# A helical minibinder against a tetratricopeptide repeat protein

A tryptophan stands on one helix of the target, offering a broad aromatic surface among polar neighbors. The target is a tetratricopeptide repeat protein from Alteromonadales, possibly a single domain of it, and its partner here is a 90-residue minibinder. All structures and binding effects described are computed and await experimental testing.

Target sequence: MNQPPHYEKVLDLALEIVNAEDKTLEWQAYNQLNLICKTHENSDLDHPFQWETLGDYTRDPEKALPIYFKALNLASLKGFTDYIASINLAISEQYKELSNFDKAWEYANLAQESAVKLSNLSLKQEISEMLIELSKST

Starting binder sequence: MSEEKKKIAEEVTEEVIKIVKEKGLSEDDMDEIIDIVVEVFEKYGVTDLDLILTIFGMILAKLAILFELDPYEFSDDDLKNLLRKLEEKQ

Here is the predicted structure of the unmutated complex.
């Protein structure tokens, strides 16, 4: 069973964040997403999808990283290889934003390793582009 | 969410914020604020978990603006405290 239990609600909240006209509306949607994640943490309704989505809309990289690590740990425990790949790439992006290029490189390579068996060519291309970009930062 | 639930959510949120302002409460008074939330939820018959989370998310957003806080600063303890107190009222 791999469908996210809150798939539609999480997508609706993400759209509300993107389309928000002011901070109040943005924060209302973000808070709901955060509360869904926190309420169902460590339950049968926990899933890496909502945590990854929460991380995607957490603007501060230092605050987004713990959220992505929660998503990564859950995806790893459940063996969700597609989520493991996308989350490792997201972690790499956060470390790059923080100018921690050693960690950015490490997590980009973990994303590539996880994506080897996937058929998702778009994700594989994104990972390759990150590795190329990071090679220029040495 | 139905139009009726949207209207309830807005009315509950507005009432909570009004009371917080009237009492001059601050971020240091979150326990009292949670009690206000529980009382207003009971008044409007708010018992559905999805609606509870929706309204609490709306309340936290307005409190963040009112208290000039970063929205990331509200704690997991506030959510747990709210849910526990709502269960005690049942």
């Amino acid at each position: 069973m791999n469908q996210p239990p809150h798939y539609e609600k999480v997508l609706d909240l993400a759209l509300e964040i993107v389309n928000a006209e002011d901070k109040t509306l943005e924060w209302q949607a973000y808070n709901q997403l955060n509360l869904i994640c926190k309420t169902h943490e460590n339950s049968d309704l926990d899933h890496p999808f909502q945590w990854e989505t929460l991380g995607d809309y957490t603007r501060d990289p230092e605050k987004a990283l713990p959220i992505y690590f929660k998503a990564l740990n859950l995806a790893s425990l459940k063996g969700f290889t597609d989520y493991i790949a996308s989350i490792n790439l997201a972690i790499s992006e956060q470390y790059k934003e923080l100018s921690n290029f050693d960690k950015a490189w490490e997590y980009a390579n973990l994303a590539q390793e996880s994506a080897v068996k996937l058929s998702n060519l778009s994700l594989k291309q994104e990972i390759s582009e990150m590795l190329i970009e990071l090679s220029k930062s040495t | 969410m139905s139009e009726e639930k949207k209207k309830i959510a807005e009315e509950v949120t507005e009432e909570v914020i009004k009371i917080v302002k009237e009492k001059g409460l601050s971020e240091d008074d979150m326990d009292e604020i949670i009690d206000i939330v529980v009382e207003v939820f009971e008044k409007y018959g708010v018992t559905d978990l999805d609606l509870i989370l929706t309204i609490f998310g709306m309340i936290l957003a307005k409190l963040a603006i009112l208290f000039e806080l970063d929205p990331y600063e509200f704690s997991d303890d506030d959510l747990k405290n709210l849910l526990r107190k709502l269960e005690e009222k049942q």

The tryptophan is the target's Trp27, and its helix continues through Gln28, Asn31, Gln32, Leu35, Lys38 and Thr39. The binder's third helix lies along this stretch, the following loop reaches the target's Lys63, and the fourth helix meets Lys38. Each variant makes one or more swaps in the current lead, the best design so far, and is compared with it. All swaps are in the binder.

## p.Tyr72Asp

The swap p.Tyr72Asp reduces predicted binding. In the binder's loop, Tyr72 packs against the target's Tyr30, Thr58 and Lys63 and hydrogen-bonds to the backbone of Arg59. Aspartate forms a salt bridge with Lys63 but gives up the rest. In this setting, the ion pair apparently cannot repay the loss of the ring's wider reach. The starting design remains the current lead.

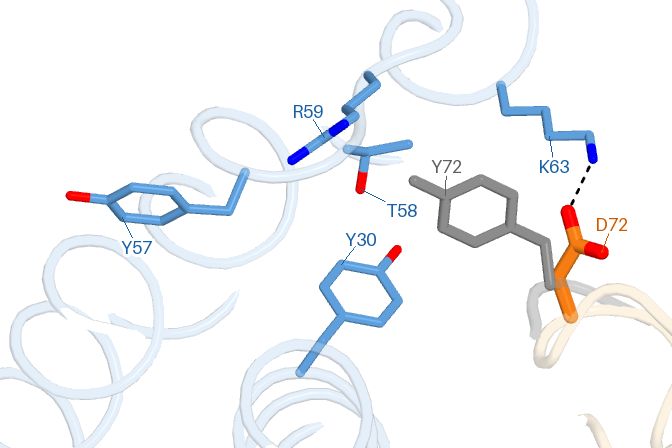
The p.Tyr72Asp swap, with the old side chain in gray, the new one in orange, and target residues including Tyr30, Thr58, Arg59 and Lys63 in blue. These views use one predicted model apiece and draw its polar contacts as dashes; the discussion ignores those that don't recur across predictions.

## p.Asp77Gly

With p.Asp77Gly, predicted binding is essentially unchanged. Neither residue makes a lasting contact with the target from this position in the fourth helix. Glycine can destabilize a helix, but no penalty is evident here, and the swap is not kept.

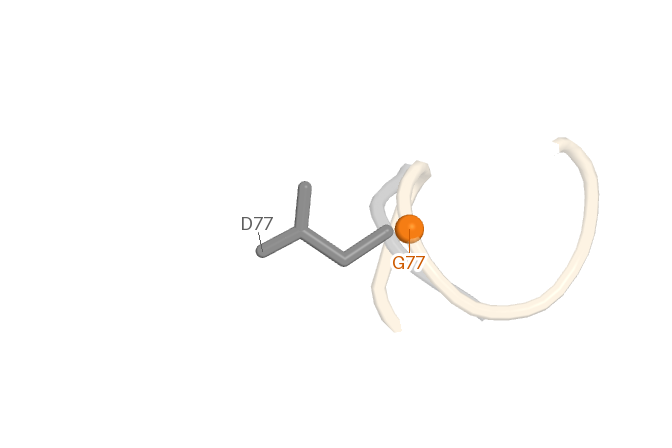
The p.Asp77Gly swap, with no target residue near enough to be drawn.

## p.Met58Leu

Predicted affinity decreases sharply with p.Met58Leu. Met58, on the third helix, rests against the target's Gln28, whereas the leucine variant has no reliably modelled binding arrangement. Both side chains are hydrophobic, so shape is the likelier cause: methionine is slender and flexible, while branched leucine may fit poorly against the glutamine. Methionine stays.

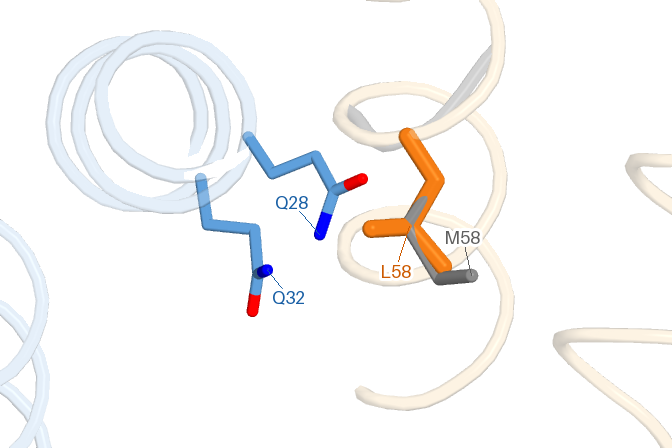
The p.Met58Leu swap beside the target's Gln28 and Gln32.

## p.Gly57Ala and p.Tyr72Asp

Together, p.Gly57Ala and p.Tyr72Asp reduce predicted binding. Alanine preserves the hydrogen bond from the backbone at position 57 to the target's Asn31 and adds packing against Asn31 and Gln32. Asp72 again trades the tyrosine's contacts for a salt bridge with Lys63, and the binder's Lys62 loses touch with the target's Thr24. Since p.Tyr72Asp is unfavorable alone, the decline cannot be assigned to alanine. Neither swap is retained.

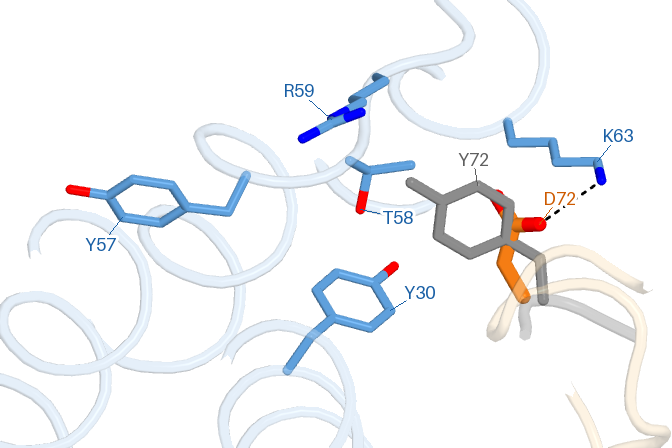
The p.Tyr72Asp swap of the double variant, near the target's Tyr30, Thr58, Arg59 and Lys63.

## p.Gly57Phe

The p.Gly57Phe variant shows a large decrease in predicted affinity. Gly57 brings the backbone of the third helix within hydrogen-bonding distance of the target's Asn31, and with phenylalanine no dependable complex emerges. Where even alanine's methyl group already touches the target, a ring probably forces the helices apart. The current lead keeps glycine.

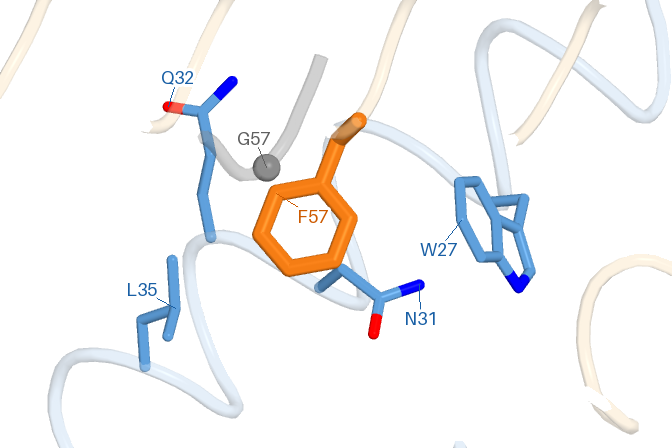
The p.Gly57Phe swap with the target's Trp27, Asn31, Gln32 and Leu35.

## p.Asp76Gln

Predicted binding is greatly reduced by p.Asp76Gln. Asp76, on the fourth helix, packs against the target's Lys38 and forms a salt bridge with it. Neutral glutamine keeps the packing but loses the ion pair. It also removes a like-charge encounter with the target's Glu41, yet the attraction to Lys38 seems to matter much more than that repulsion. Aspartate is retained.

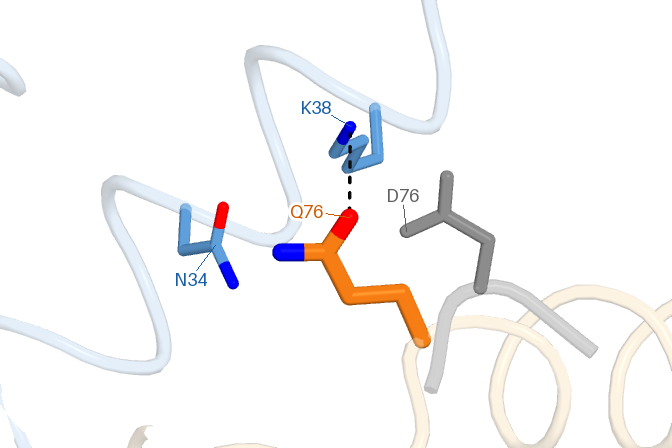
The p.Asp76Gln swap next to the target's Asn34 and Lys38.

## p.Leu49Phe

Introducing p.Leu49Phe decreases predicted affinity. Leu49, on the third helix, only grazes the target's Thr39 and His40. Phenylalanine packs against Thr39, but the binder's Leu53 loses its own contact with that residue. The ring may be displacing a useful neighbor instead of adding to the interface, and the variant is set aside.

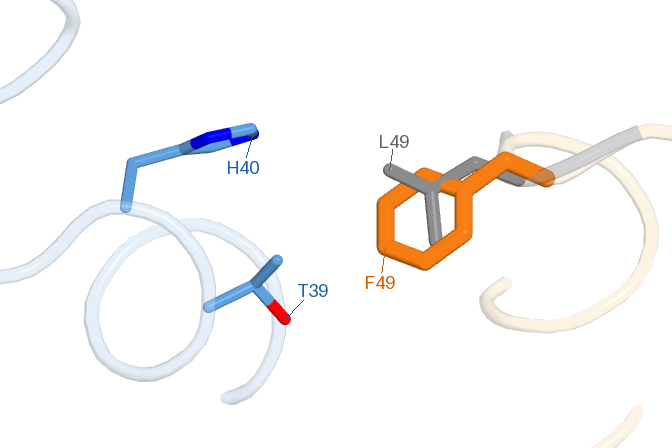
The p.Leu49Phe swap near the target's Thr39 and His40.

## p.Gly57Lys

With p.Gly57Lys, predicted binding falls steeply. The close approach of Gly57 to the target's Asn31 gives way to a complex that cannot be modelled with confidence. Lysine is flexible and charged where phenylalanine is rigid and nonpolar, so their shared outcome points to a lack of room. Glycine remains.

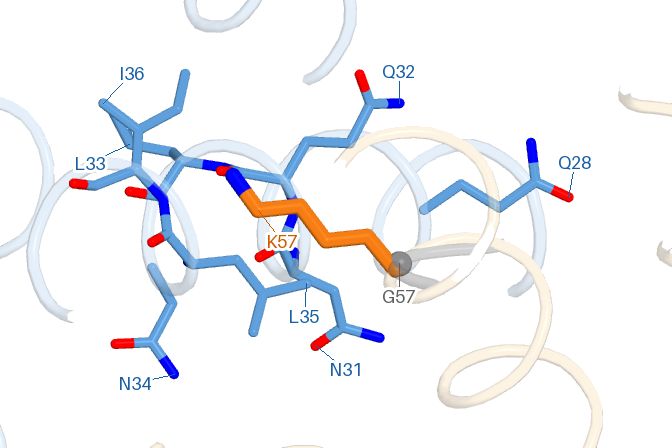
The p.Gly57Lys variant laid onto the earlier design's pose, with target residues including Gln28, Asn31, Gln32 and Leu35.

## p.Ala61Tyr

The swap p.Ala61Tyr strongly reduces predicted binding. Ala61, a helical turn beyond Gly57, sets its methyl group against the target's Trp27 and Gln28. Although tyrosine can stack on tryptophan, this variant finds no convincing placement, probably because the gap is too small for a ring. It is not carried forward.

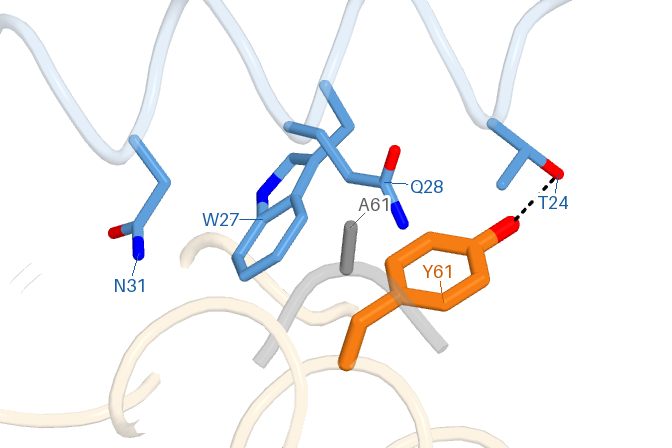
The p.Ala61Tyr swap among the target's Thr24, Trp27, Gln28 and Asn31.

## p.Ala61Glu

A large loss of predicted affinity follows p.Ala61Glu. Alanine's fit against the target's Trp27 and Gln28 is lost to an uncertain binding arrangement. Burying a carboxylate would be costly, but neutral tyrosine also fares badly, which makes size the simpler explanation. Ala61 stays.

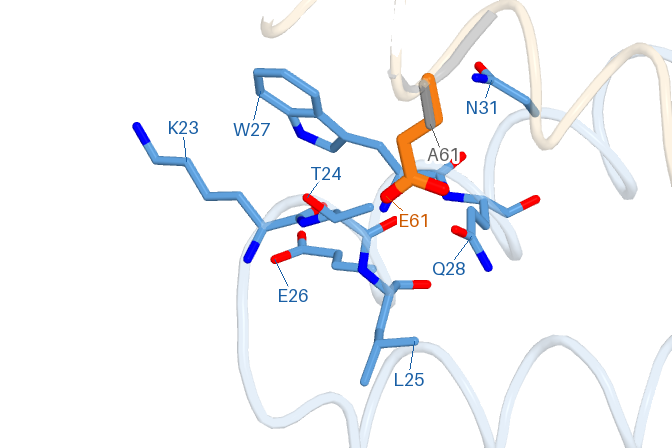
The p.Ala61Glu variant superimposed on the earlier design's pose, with target residues including Thr24, Trp27, Gln28 and Asn31.

## p.Leu69Phe

The p.Leu69Phe swap leaves predicted binding about the same. Leu69, in the loop, just brushes the target's Trp27, and phenylalanine does no more. A larger hydrophobic side chain seems to offer little when it sits so far toward the edge, and the current lead stands.

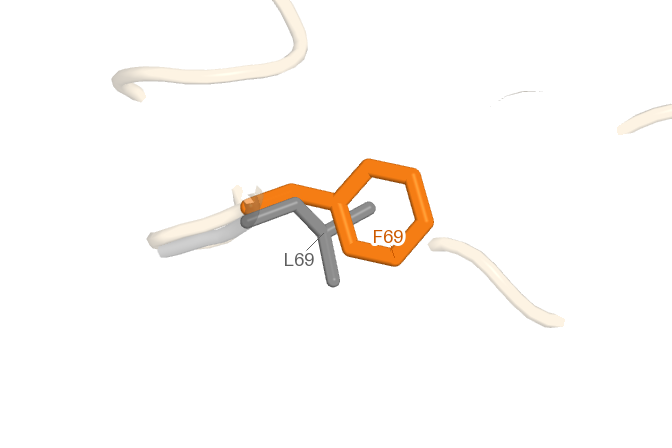
The p.Leu69Phe swap, shown without target residues because none lies close enough.

## p.Phe56Tyr and p.Asp70Gln

Predicted binding is improved by the combination of p.Phe56Tyr and p.Asp70Gln. On the third helix, Tyr56 packs against the target's Leu35 just as phenylalanine does. In the loop, Gln70 gives up aspartate's salt bridge with the target's Lys63 and lightly touches Trp27, while the binder's Tyr72 loses its hydrogen bond to the target's Arg59 backbone. These contacts do not explain the gain, and neither swap can be credited separately. Both enter the new current lead.

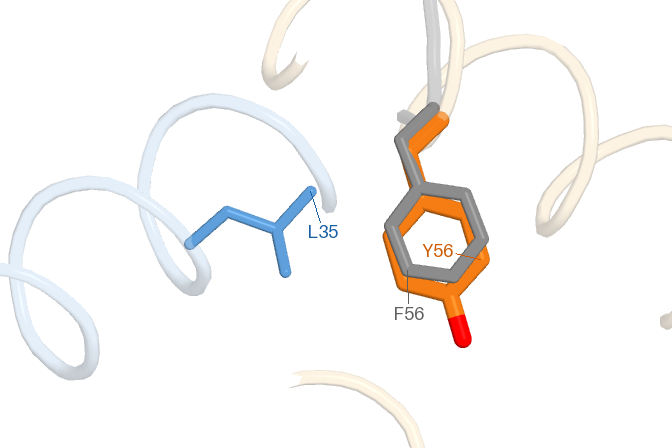
The p.Phe56Tyr swap of the double variant, beside the target's Leu35.

## p.Ala61Lys

With p.Ala61Lys, predicted affinity drops heavily. Alanine's packing against the target's Trp27 and Gln28 again gives way to an unreliable model. Aromatic, acidic and basic replacements all behave alike here, suggesting that the space limits bulk regardless of charge. The current lead keeps alanine.

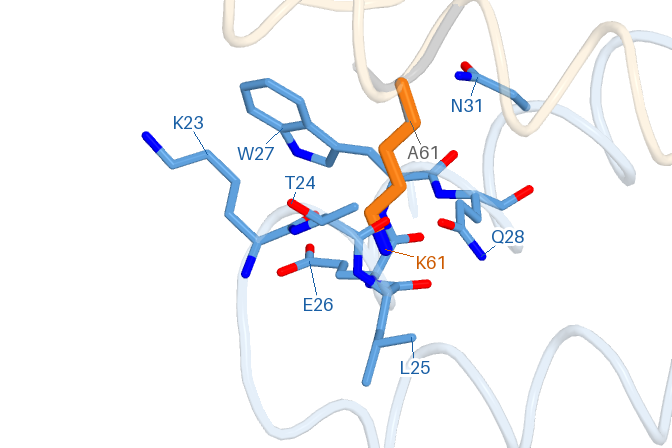
The p.Ala61Lys variant placed on the earlier design's pose, with target residues including Thr24, Trp27, Gln28 and Asn31.

## p.Tyr72His

Predicted binding is practically unchanged by p.Tyr72His. In the current lead, Tyr72 packs only against the target's Lys63, and the smaller histidine ring does the same, which may explain the tolerance. Elsewhere, the binder's Thr54 gains a hydrogen bond to the target's Gln32, and its Pro71 loses contact with the target's Tyr30. The swap is not adopted.

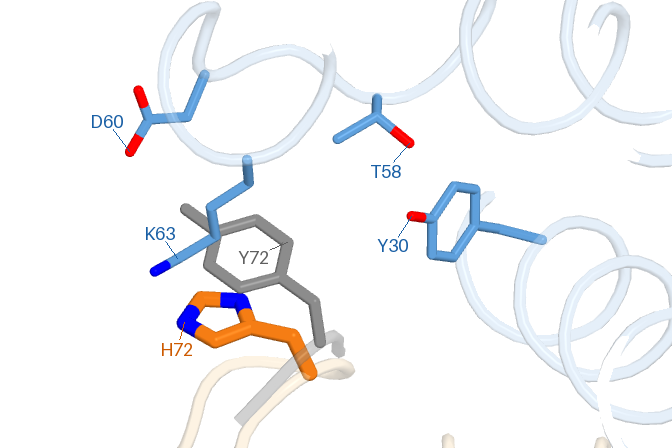
The p.Tyr72His swap with the target's Tyr30, Thr58, Asp60 and Lys63.

## p.Leu53Phe and p.Pro71Ile

Combining p.Leu53Phe with p.Pro71Ile greatly reduces predicted binding. Leu53, on the third helix, packs against the target's Leu35 and Thr39, while Pro71, in the loop, lies against Trp27 and Tyr30. The double variant yields no trustworthy complex. Phenylalanine may crowd its site, or losing proline may loosen the loop, but the effects cannot be separated. Both original residues stay.

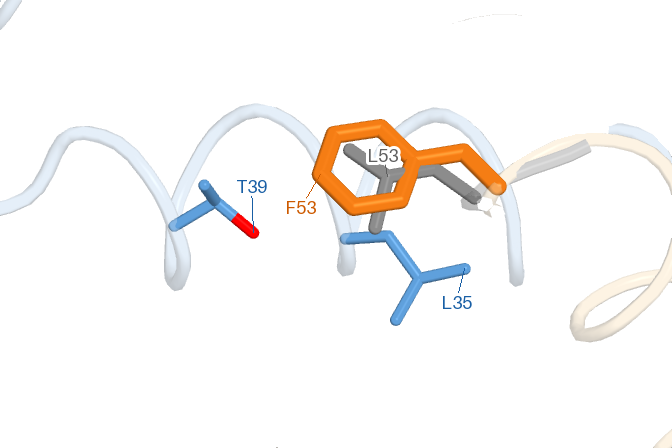
The p.Leu53Phe swap of the double variant, near the target's Leu35 and Thr39.

## p.Thr54Ala

Predicted affinity increases with p.Thr54Ala. In the current lead, Thr54 on the third helix packs against the target's Gln32 without the hydrogen bond seen in the starting design. Alanine hardly reaches Gln32, so added contact is not the explanation. It favors a helix more than threonine does, and its smaller size may let neighboring residues settle closer. This variant becomes the current lead.

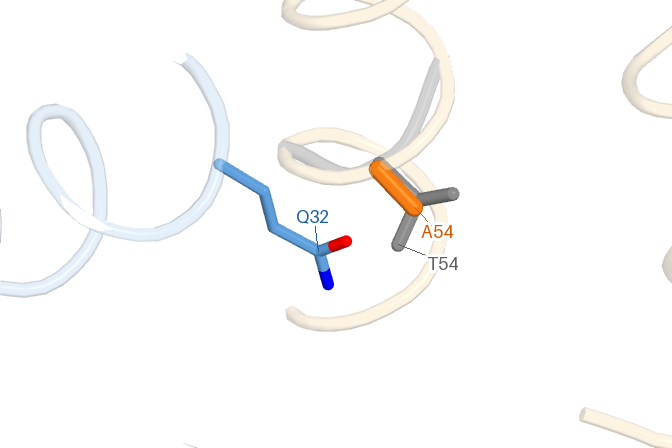
The p.Thr54Ala swap opposite the target's Gln32.

## p.Leu69Gln

The p.Leu69Gln variant has much the same predicted affinity as the current lead. Leucine's faint contact with the target's Trp27 disappears. The binder's Ala54 gains packing against the target's Gln32 and its Glu73 forms a salt bridge with Lys63, while Pro71 loses contact with Tyr30. With both aromatic and polar replacements tolerated, position 69 appears to contribute little. Leucine is kept.

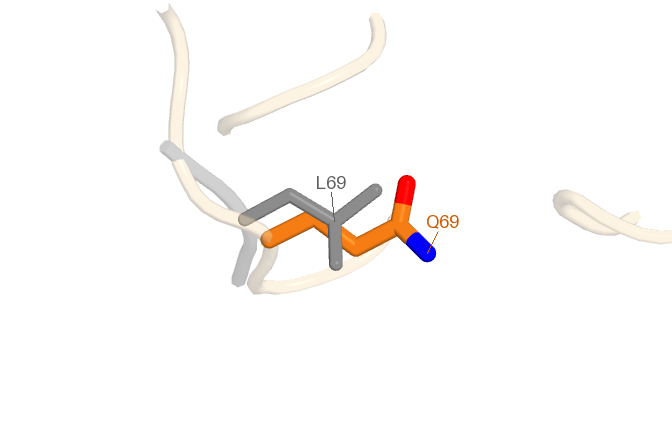
The p.Leu69Gln swap, with no target residue within drawing range.

## p.Ala64Gln

With p.Ala64Gln, predicted binding is improved. Ala64, on the third helix, packs against the target's Trp27. Glutamine preserves that contact and extends its amide to hydrogen-bond with Asn31. The binder's Ile65 also gains contact with the target's Lys23, and its Phe74 with Asn34 and Leu35. Position 64 evidently has room for a longer side chain, and the hydrogen bond and wider packing plausibly account for the gain. Gln64 joins the current lead.

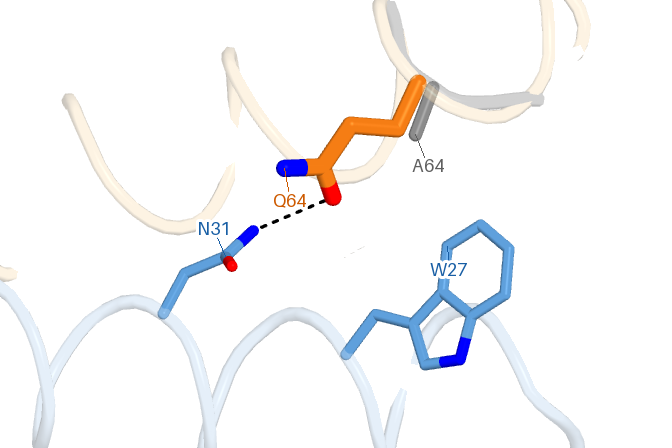
The p.Ala64Gln swap beside the target's Trp27 and Asn31.

## p.Tyr72Asp with Ala54, Tyr56, Gln64 and Gln70 in place

In this background, p.Tyr72Asp leaves predicted binding roughly unchanged. Tyr72 packs against the target's Tyr30, Thr58, Arg59 and Lys63, while aspartate holds on to Tyr30 and Lys63 and makes a salt bridge with the latter. The same swap is unfavorable in the starting design, where it also costs the Tyr30 contact and a hydrogen bond. With the binder's Asp70 now gone, the new charge may also be more useful to Lys63. Tyrosine is retained.

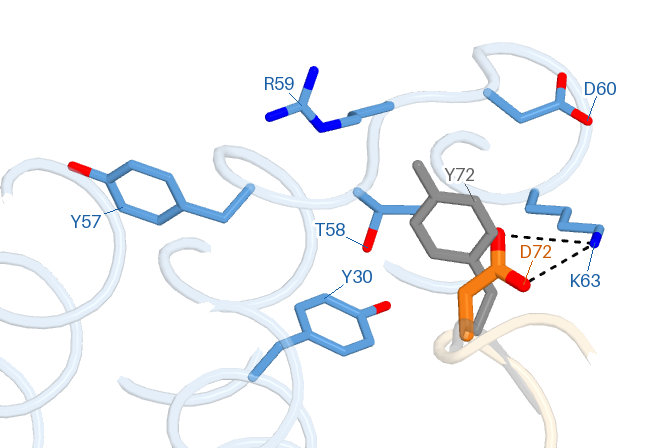
The p.Tyr72Asp swap with target residues including Tyr30, Thr58, Arg59, Asp60 and Lys63.

## The resulting design

The best design carries p.Thr54Ala, p.Phe56Tyr, p.Ala64Gln and p.Asp70Gln. Its predicted binding is much improved over the start, and its interface is modelled with confidence.

Final binder sequence: MSEEKKKIAEEVTEEVIKIVKEKGLSEDDMDEIIDIVVEVFEKYGVTDLDLILAIYGMILAKLQILFELQPYEFSDDDLKNLLRKLEEKQ

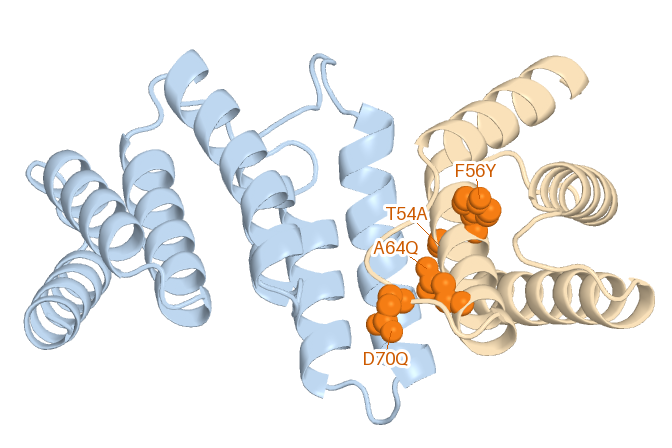
The whole final complex, with the target in pale blue, the binder in pale orange, and side chains that differ from the start as orange spheres.

## What this target wants from a binder

The predictions favor a helix that lies close against the target's Trp27, Gln28, Asn31 and Gln32, with small residues at the closest points. In the binder these are Gly57, whose backbone bonds to Asn31, and Ala61, with alanine also preferred to threonine at position 54. Flexible Met58 suits the target's Gln28, and glutamine at position 64 can both cover Trp27 and hydrogen-bond to Asn31.

Around this center, the modelled interface uses nonpolar packing. The binder's Ile65 and Pro71 meet the target's Trp27, while its Leu53, Tyr56, Leu60, Phe74 and Leu79 gather around Leu35. The predictions strongly favor a negative charge at position 76, facing the target's Lys38. The region near Lys63, reached by the binder's Tyr72 and Glu73, is more forgiving, although the choice at position 72 depends on the rest of the design. Positions 69 and 77 appear to matter little.

The changes to avoid, on these predictions, are bulky side chains at 57 or 61, leucine at 58, loss of the charge at 76, phenylalanine at 49, and the pairing of Phe53 with Ile71.